# A minibinder on the helical surface of an SGNH esterase

The surface this binder covers is a largely helical patch on an SGNH hydrolase-type esterase domain-containing protein from Alphaproteobacteria. Aliphatic side chains and a methionine lie there among charged residues, and a 63-residue minibinder sets its first and third helices against them.

Target sequence: MKIGFFGDSFTAGIGDPEGKGWAGRLCDAEGHTHVNFGVPGDTSEGVMARWQAEAEGHGFDRLVFMVGSNDALLNEHRRVTINEVNRLKNAKAIMVGARAMAPTLFISALPVADDGPASGRIGDMARQMGMIARINRVAYVDICAEVAASSVWRDEAMANDGAHPGAGGYRLVADLIAANPVWQGFIQA

Starting binder: MTEEERRALREKGRAVVRLFFVGDDMTEEEVDRIVDEYERRAESKSYGEQIEVQERLFAEAEQ

Here is the predicted structure of the unmutated complex.
């Protein structure tokens, strides 16, 4: 399969000394080609604004999105960067547009190890994203709770910058996605 | 619950109903009834409990 991946620094694989992230590991293990459009610091608003122009002309067989971790952080005014309603609206807009281009899957946003309150908001959003994905006929993989419970994820992120893991954390994410029946069904021709 | 909190809950309820039920053959009257029900169930609930109310309403709509 040729797969386009969209998201933020977690999609880009920031912190991975192997430079693969979860998207590269997943594709290498299953024999897919891919283009990674992860942009460090992006919110759902940023991804919504750029994904279509980035995806056009590539002939992607599948589109995969992971967005929302940065939406849930506090800004300099101590307010969430993208409020709950706008996150959900942005996600729905991406889902509707991307589904019209190719079969589309969303993966839950990932927790931020040194930010418990943001990680709580990310977990809440992961539950809401499941409902929106279902009504919009977009495949959804929720790994947020499993990643949040992982000592490998947390310890690697805390040893780095508080947010981004290393090879172990990204391998965990890739393995959780690969084992998920929704992913397995999504990637079959 | 403060007046500000009640206003915010109502705005969130309208947004949630539209996100989860837009595309059904629902009238505006039916939408308004679900928004009123969301507000009633979610009144004075914590944020996490409000998410549970959203999930229950979604499950009820799926039947």
């Amino acid at each position: 399969m040729k797969i386009g991946f969209f998201g933020d620094s977690f999609t880009a694989g920031i912190g991975d000394p192997e430079g693969k992230g979860w998207a590269g590991r997943l594709c290498d293990a299953e024999g897919h080609t891919h283009v990674n459009f992860g942009v460090p610091g992006d919110t759902s608003e940023g991804v919504m604004a750029r994904w279509q122009a980035e995806a056009e002309g590539h002939g992607f067989d599948r589109l995969v999105f992971m967005v929302g971790s940065n939406d849930a952080l506090l800004n300099e005014h101590r307010r969430v960067t993208i409020n709950e309603v706008n996150r959900l609206k942005n996600a729905k807009a991406i889902m509707v547009g991307a589904r019209a281009m190719a079969p589309t899957l969303f993966i839950s946003a990932l927790p931020v190890a040194d930010d418990g309150p943001a990680s709580g908001r990310i977990g809440d959003m992961a539950r809401q994203m499941g409902m929106i994905a279902r009504i919009n006929r977009v495949a959804y993989v929720d790994i947020c709770a499993e990643v949040a419970a992982s000592s490998v994820w947390r310890d690697e992120a805390m040893a780095n910058d508080g947010a981004h893991p290393g090879a172990g954390g990204y391998r965990l994410v890739a393995d959780l996605i690969a084992a998920n029946p929704v992913w397995q069904g999504f990637i079959q021709a | 619950m403060t007046e500000e909190e009640r206003r915010a809950l109502r705005e969130k309820g309208r947004a949630v109903v539209r996100l989860f039920f837009v595309g059904d053959d629902m009238t505006e009257e039916e939408v308004d009834r679900i928004v009123d029900e969301y507000e009633r169930r979610a009144e004075s609930k914590s944020y996490g409990e409000q998410i549970e109310v959203q999930e229950r309403l979604f499950a009820e709509a799926e039947q």

All structures and effects on binding here are computed predictions, and none has been measured.

At the start, helix 1 of the binder brings K12 to target E84, A15 to V85, L19 to L88, K89 and K92, and F20 to M131 and I132. Helix 3 puts Y47 against target E84 and D124, while I51, Q54, E55, F58 and E62 follow the target helix from D124 to R134. Each design is compared with its parent, the best design so far, and all mutations are in the binder.

## Design 1: S44G

S44 sits in a binder loop and makes no lasting contact with the target. The S44G substitution is predicted to enhance affinity, and it is carried forward. Glycine does not engage the target either, but binder F20 now reaches target L88, and K12 stops packing against target E84. Glycine's backbone freedom may let the helices settle differently.

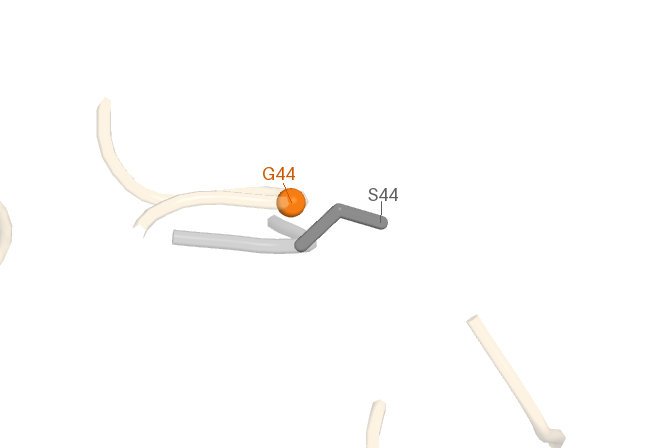
S44G, with the old side chain in gray and the new residue in orange; target residues, blue in the close-ups, are too distant to appear here. The close-ups each come from a single predicted structure, whose polar contacts are dashed; only those that persist from model to model count as bonds in the text.

## Design 2: I51T+Q54N

On helix 3, I51 lies against target D124, R127 and Q128, and Q54 hydrogen-bonds to Q128. The computed outcome of I51T+Q54N is a large loss of binding. The binder can no longer be placed reliably on the target. Reduced nonpolar surface at 51 and shorter reach at 54 are both plausible causes, which this pair cannot separate.

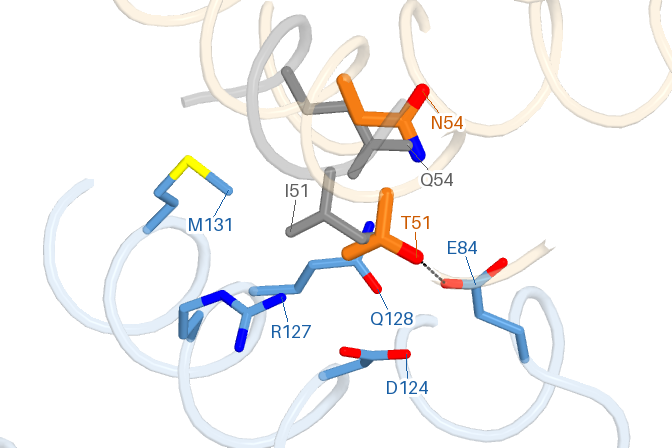
I51T+Q54N, with target E84, D124, R127, Q128 and M131.

## Design 3: R18L

R18, on helix 1, only grazes target K92. Given R18L, the variant is expected to bind about as well as the parent, which stays in place. Leucine brushes K92 just as lightly, so the position seems too peripheral for its charge to matter much.

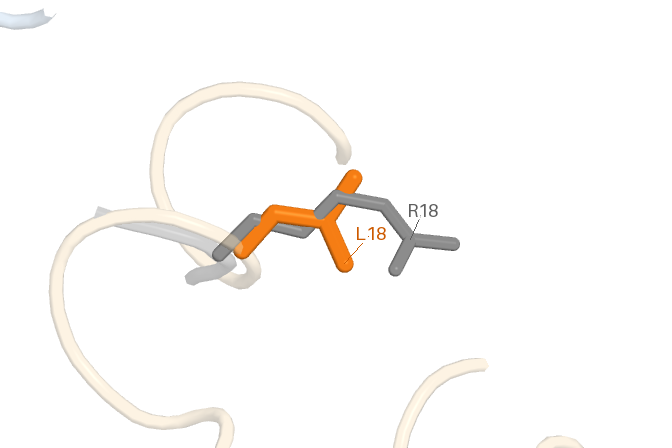
R18L, with no target residue near enough to be drawn.

## Design 4: V22Y

V22 lies in the loop after helix 1, without a steady partner on the target. The V22Y substitution reduces predicted affinity. Yet the tyrosine reaches target I135, and binder K12 picks up target V85. These added contacts do not explain the loss, though a bulky ring may be awkward for the loop.

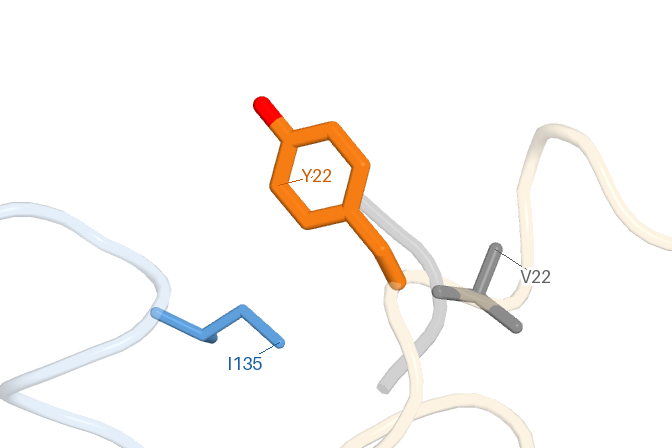
V22Y beside target I135.

## Design 5: E55Y

E55, on helix 3, forms a salt bridge with target R127 and rests against both R127 and M131. The modelled outcome of E55Y is a loss of binding. Tyrosine keeps only the M131 contact, and binder I51 also comes away from R127. Binder E52 takes up a salt bridge to R127 and Q54 hydrogen-bonds to target E84, but these apparently do not make up for an acid at 55.

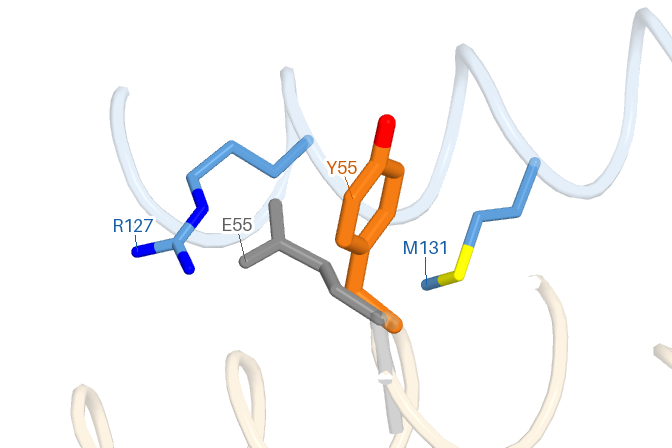
E55Y, with target R127 and M131.

## Design 6: Y47K

Y47, early in helix 3, hydrogen-bonds to target E84 and packs against E84 and D124. Given Y47K, the variant is expected to far surpass the parent in binding, and it becomes the new parent.

The lysine forms a salt bridge with E84, and binder V16 settles onto target E84, V85 and L88. Some packing is given up: binder L19 against K92, F20 against L88 and E55 against R127. A positive charge probably suits this acidic corner better than an aromatic ring, and the changes along helix 1 may contribute.

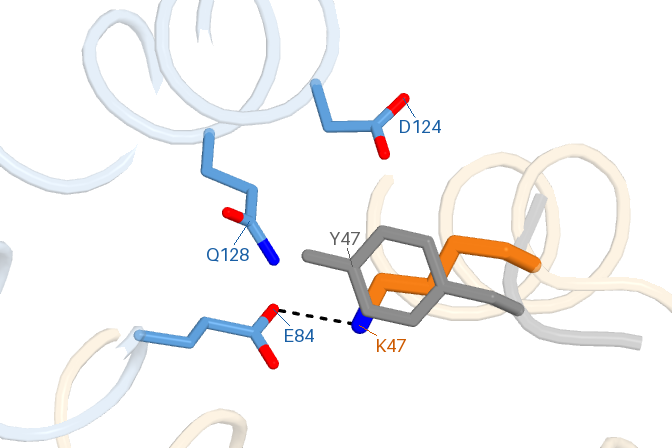
Y47K among target E84, D124 and Q128.

## Design 7: F21I+E52D

F21 on helix 1 only skims target I135, and E52 on helix 3 is similarly marginal to target R127. The F21I+E52D pair is predicted to reduce affinity. I21 stays at the fringe of I135, while D52 forms a salt bridge with R127. Binder D24 pairs with target K92 and F20 regains L88, but V16 leaves E84, V85 and L88. That lost packing may outweigh the new salt bridges, though neither mutation can be singled out.

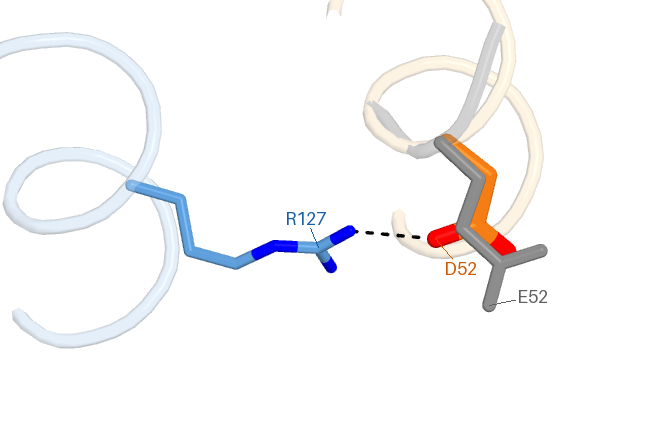
E52D beside target R127.

## Design 8: K12N+K47Y

In the parent, K12 on helix 1 lightly touches target V85, and K47 is paired with target E84. The computed outcome of K12N+K47Y is a loss of binding. Both new residues hydrogen-bond to E84, and the tyrosine again lies against E84 and D124. Since this undoes design 6, the missing salt bridge is the likely cause; the separate effect of K12N is unknown.

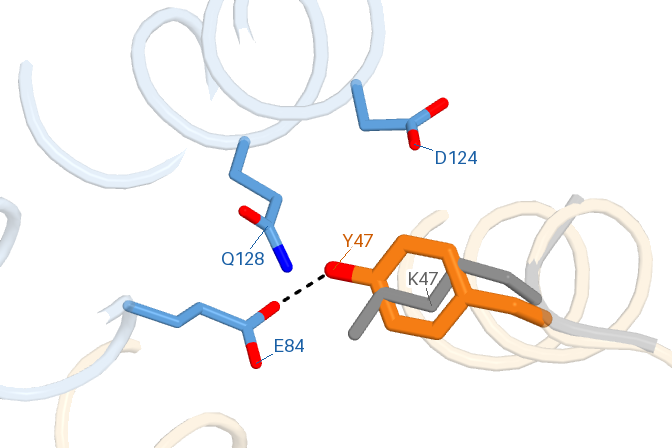
K47Y, with target E84, D124 and Q128.

## Design 9: F20G

F20 projects from helix 1 onto target Q128, M131 and I132. Given F20G, the variant is expected to fall far short of the parent in binding. Glycine makes only glancing contact with target K92, I132 and I135. Binder V16 also loses E84 and V85, and F58 loses R134. Removing the side chain presumably leaves a hollow over the hydrophobic center of the site.

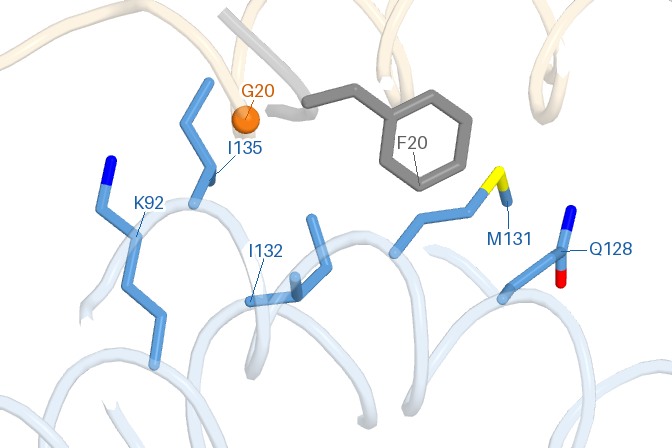
F20G, with target K92, Q128, M131, I132 and I135.

## Design 10: I51E+E62K

I51 now rests on target D124 and R127, while E62, at the end of helix 3, packs against target R134 and forms a salt bridge with it. The predicted outcome of I51E+E62K is a large loss of binding. No dependable binding geometry emerges. Either mutation could be responsible, as each brings like charges together: E51 near D124, and K62 near R134.

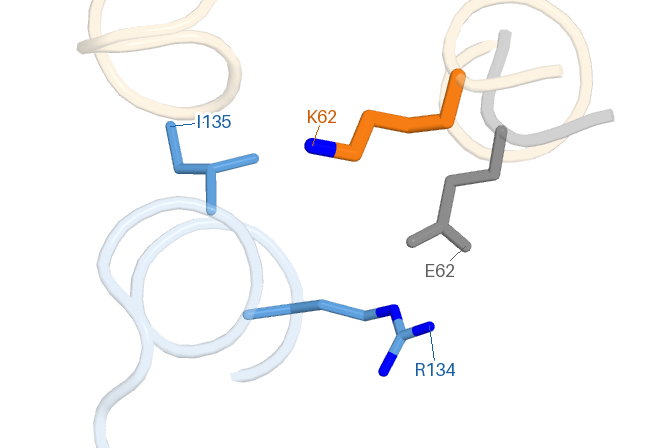
E62K, with the variant laid onto the parent's pose beside target R134 and I135.

## Design 11: E62L

Here E62, the salt-bridge partner of target R134, is changed alone. The E62L substitution sharply reduces predicted affinity. Leucine still lies against R134 but cannot pair with its charge, and binder V16 lifts off target E84, V85 and L88. Packing alone appears insufficient at 62, which points to the carboxylate as the useful feature.

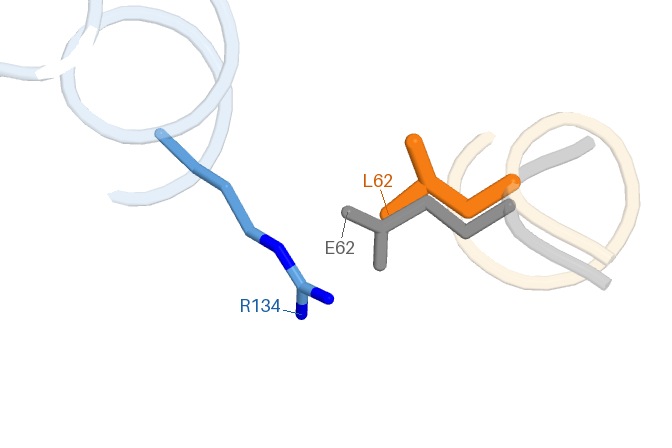
E62L beside target R134.

## Design 12: E55K

In this parent, E55 pairs with target R127 and leans on M131. The modelled outcome of E55K is a large loss of binding. Lysine retains M131 but loses the salt bridge. Binder K47 gains packing against target D124, while V16 loses V85 and F20 loses Q128. Together with E55Y, this suggests that R127 needs an acid opposite it, with lysine probably adding repulsion.

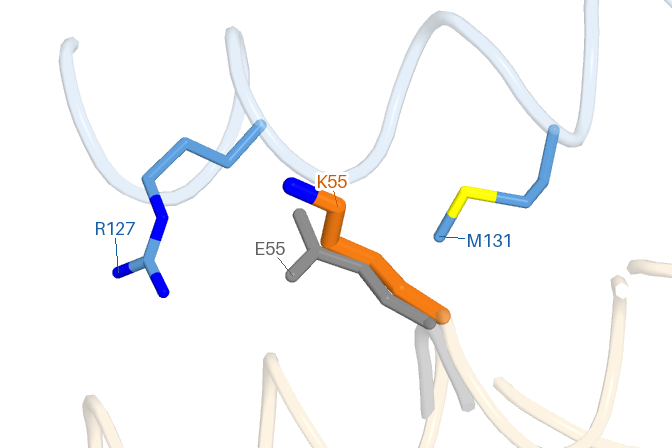
E55K, with target R127 and M131.

## Design 13: L19W

L19, on helix 1, nestles against target L88 and K89, and its backbone hydrogen-bonds to K92. Given L19W, the variant is expected to bind far more weakly than the parent. Tryptophan covers target E84, V85, L88 and I132, and the backbone bond to K92 passes to binder R18. Binder V16 loses E84, V85 and L88, so the indole seems to crowd out its neighbor and unseat helix 1.

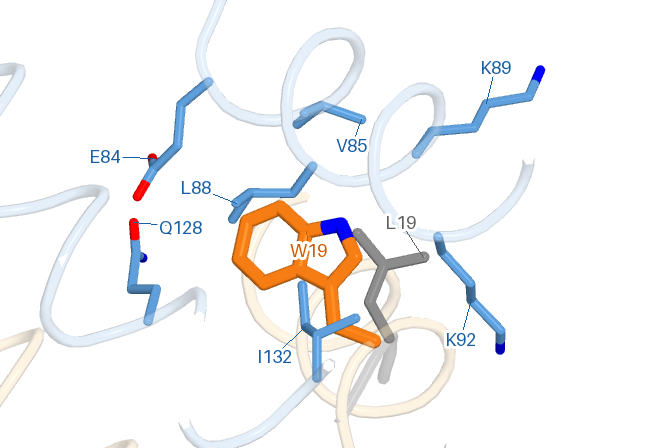
L19W among target E84, V85, L88, K89, K92, Q128 and I132.

## Design 14: F58W

F58, on helix 3, lies across target M131 and R134. The F58W substitution is predicted to reduce affinity greatly. Tryptophan touches the same residues, and the only contact lost is between binder V16 and target V85. That hardly explains so large an effect, although the bigger ring may fit the space poorly.

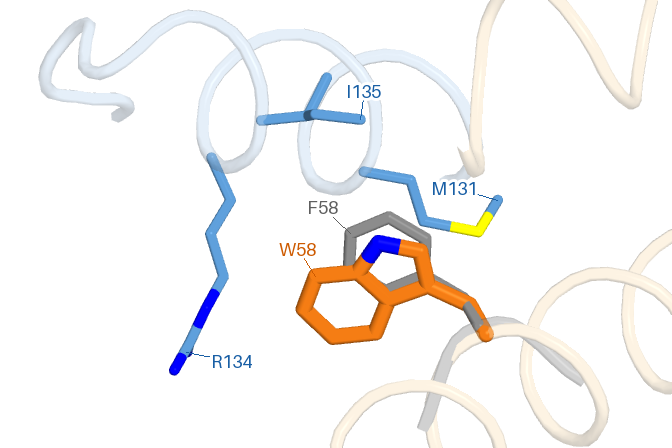
F58W, with target M131, R134 and I135.

## Design 15: K47Y+G48A

K47 holds its salt bridge to target E84, and the adjacent G48 scarcely meets target R127. The computed outcome of K47Y+G48A is a large loss of binding. Tyrosine packs against E84 and D124, this time without a hydrogen bond. A48 finds no steady partner, and binder V16 loses target V85. Losing the charge at 47 again seems costly, and any further penalty from alanine is not isolated.

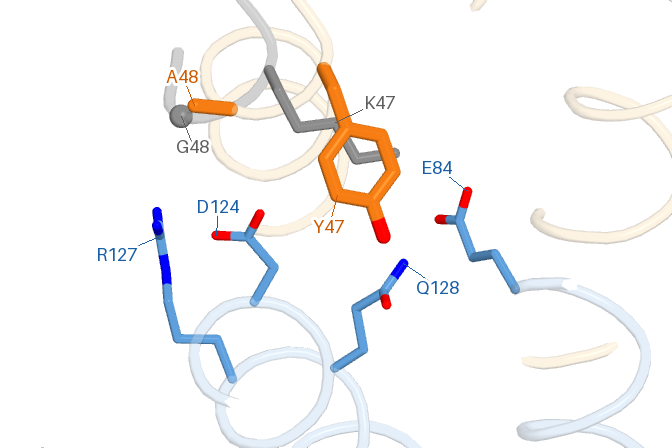
K47Y+G48A, with target E84, D124, R127 and Q128.

## Design 16: F20I+F58L

These phenylalanines meet target M131 from different helices, with F20 also on Q128 and I132, and F58 on R134. Given F20I+F58L, the variant is expected to surpass the parent in binding, and both mutations are kept.

I20 preserves the contacts of F20, while L58 holds M131 and R134 and adds I135. Binder F21 also closes onto I135, and D25 forms a salt bridge with target R137. In exchange, binder A15 loses V85, and V16 loses V85 and L88. Smaller hydrophobic side chains may let the binder sit closer around I135, but the credit belongs to the pair.

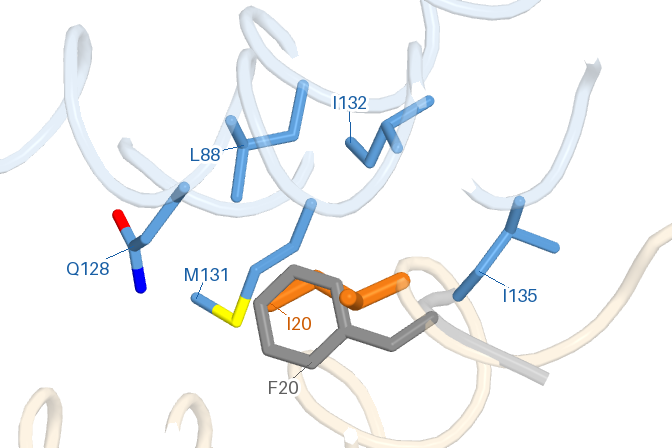
F20I among target L88, Q128, M131, I132 and I135.

## The best design

Design 16, carrying F20I+S44G+Y47K+F58L, is the best of the series. Its interface is modelled with confidence, and it is predicted to bind far better than the start.

Final binder: MTEEERRALREKGRAVVRLIFVGDDMTEEEVDRIVDEYERRAEGKSKGEQIEVQERLLAEAEQ

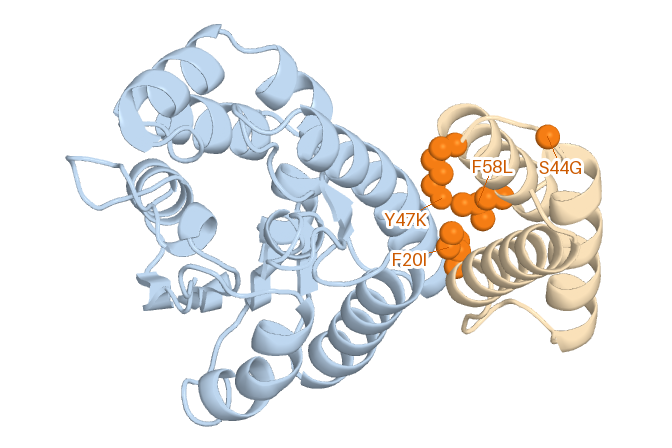
The final complex, with the target in pale blue, the binder in pale orange and the side chains that differ from the start as orange spheres.

## What this target wants from a binder

The predictions favor medium-sized hydrophobic side chains in the middle of the interface: binder L19 on target V85, L88 and K89, with I20 and L58 around M131, I132 and I135. They also favor keeping I51 and Q54 against target Q128, although these were changed only in double mutants.

Around that center, they favor complementary charges: lysine at binder 47 for target E84, and glutamates at 55 and 62 for R127 and R134. Binder K12 and D25 add salt bridges in the final model, though their separate worth is untested. Away from the interface, glycine is preferred to serine at 44.

The changes to avoid, by these predictions, are tryptophan at 19 or 58, tyrosine at 22, stripping the side chain from 20, and removing or reversing the charges that face E84, R127 and R134.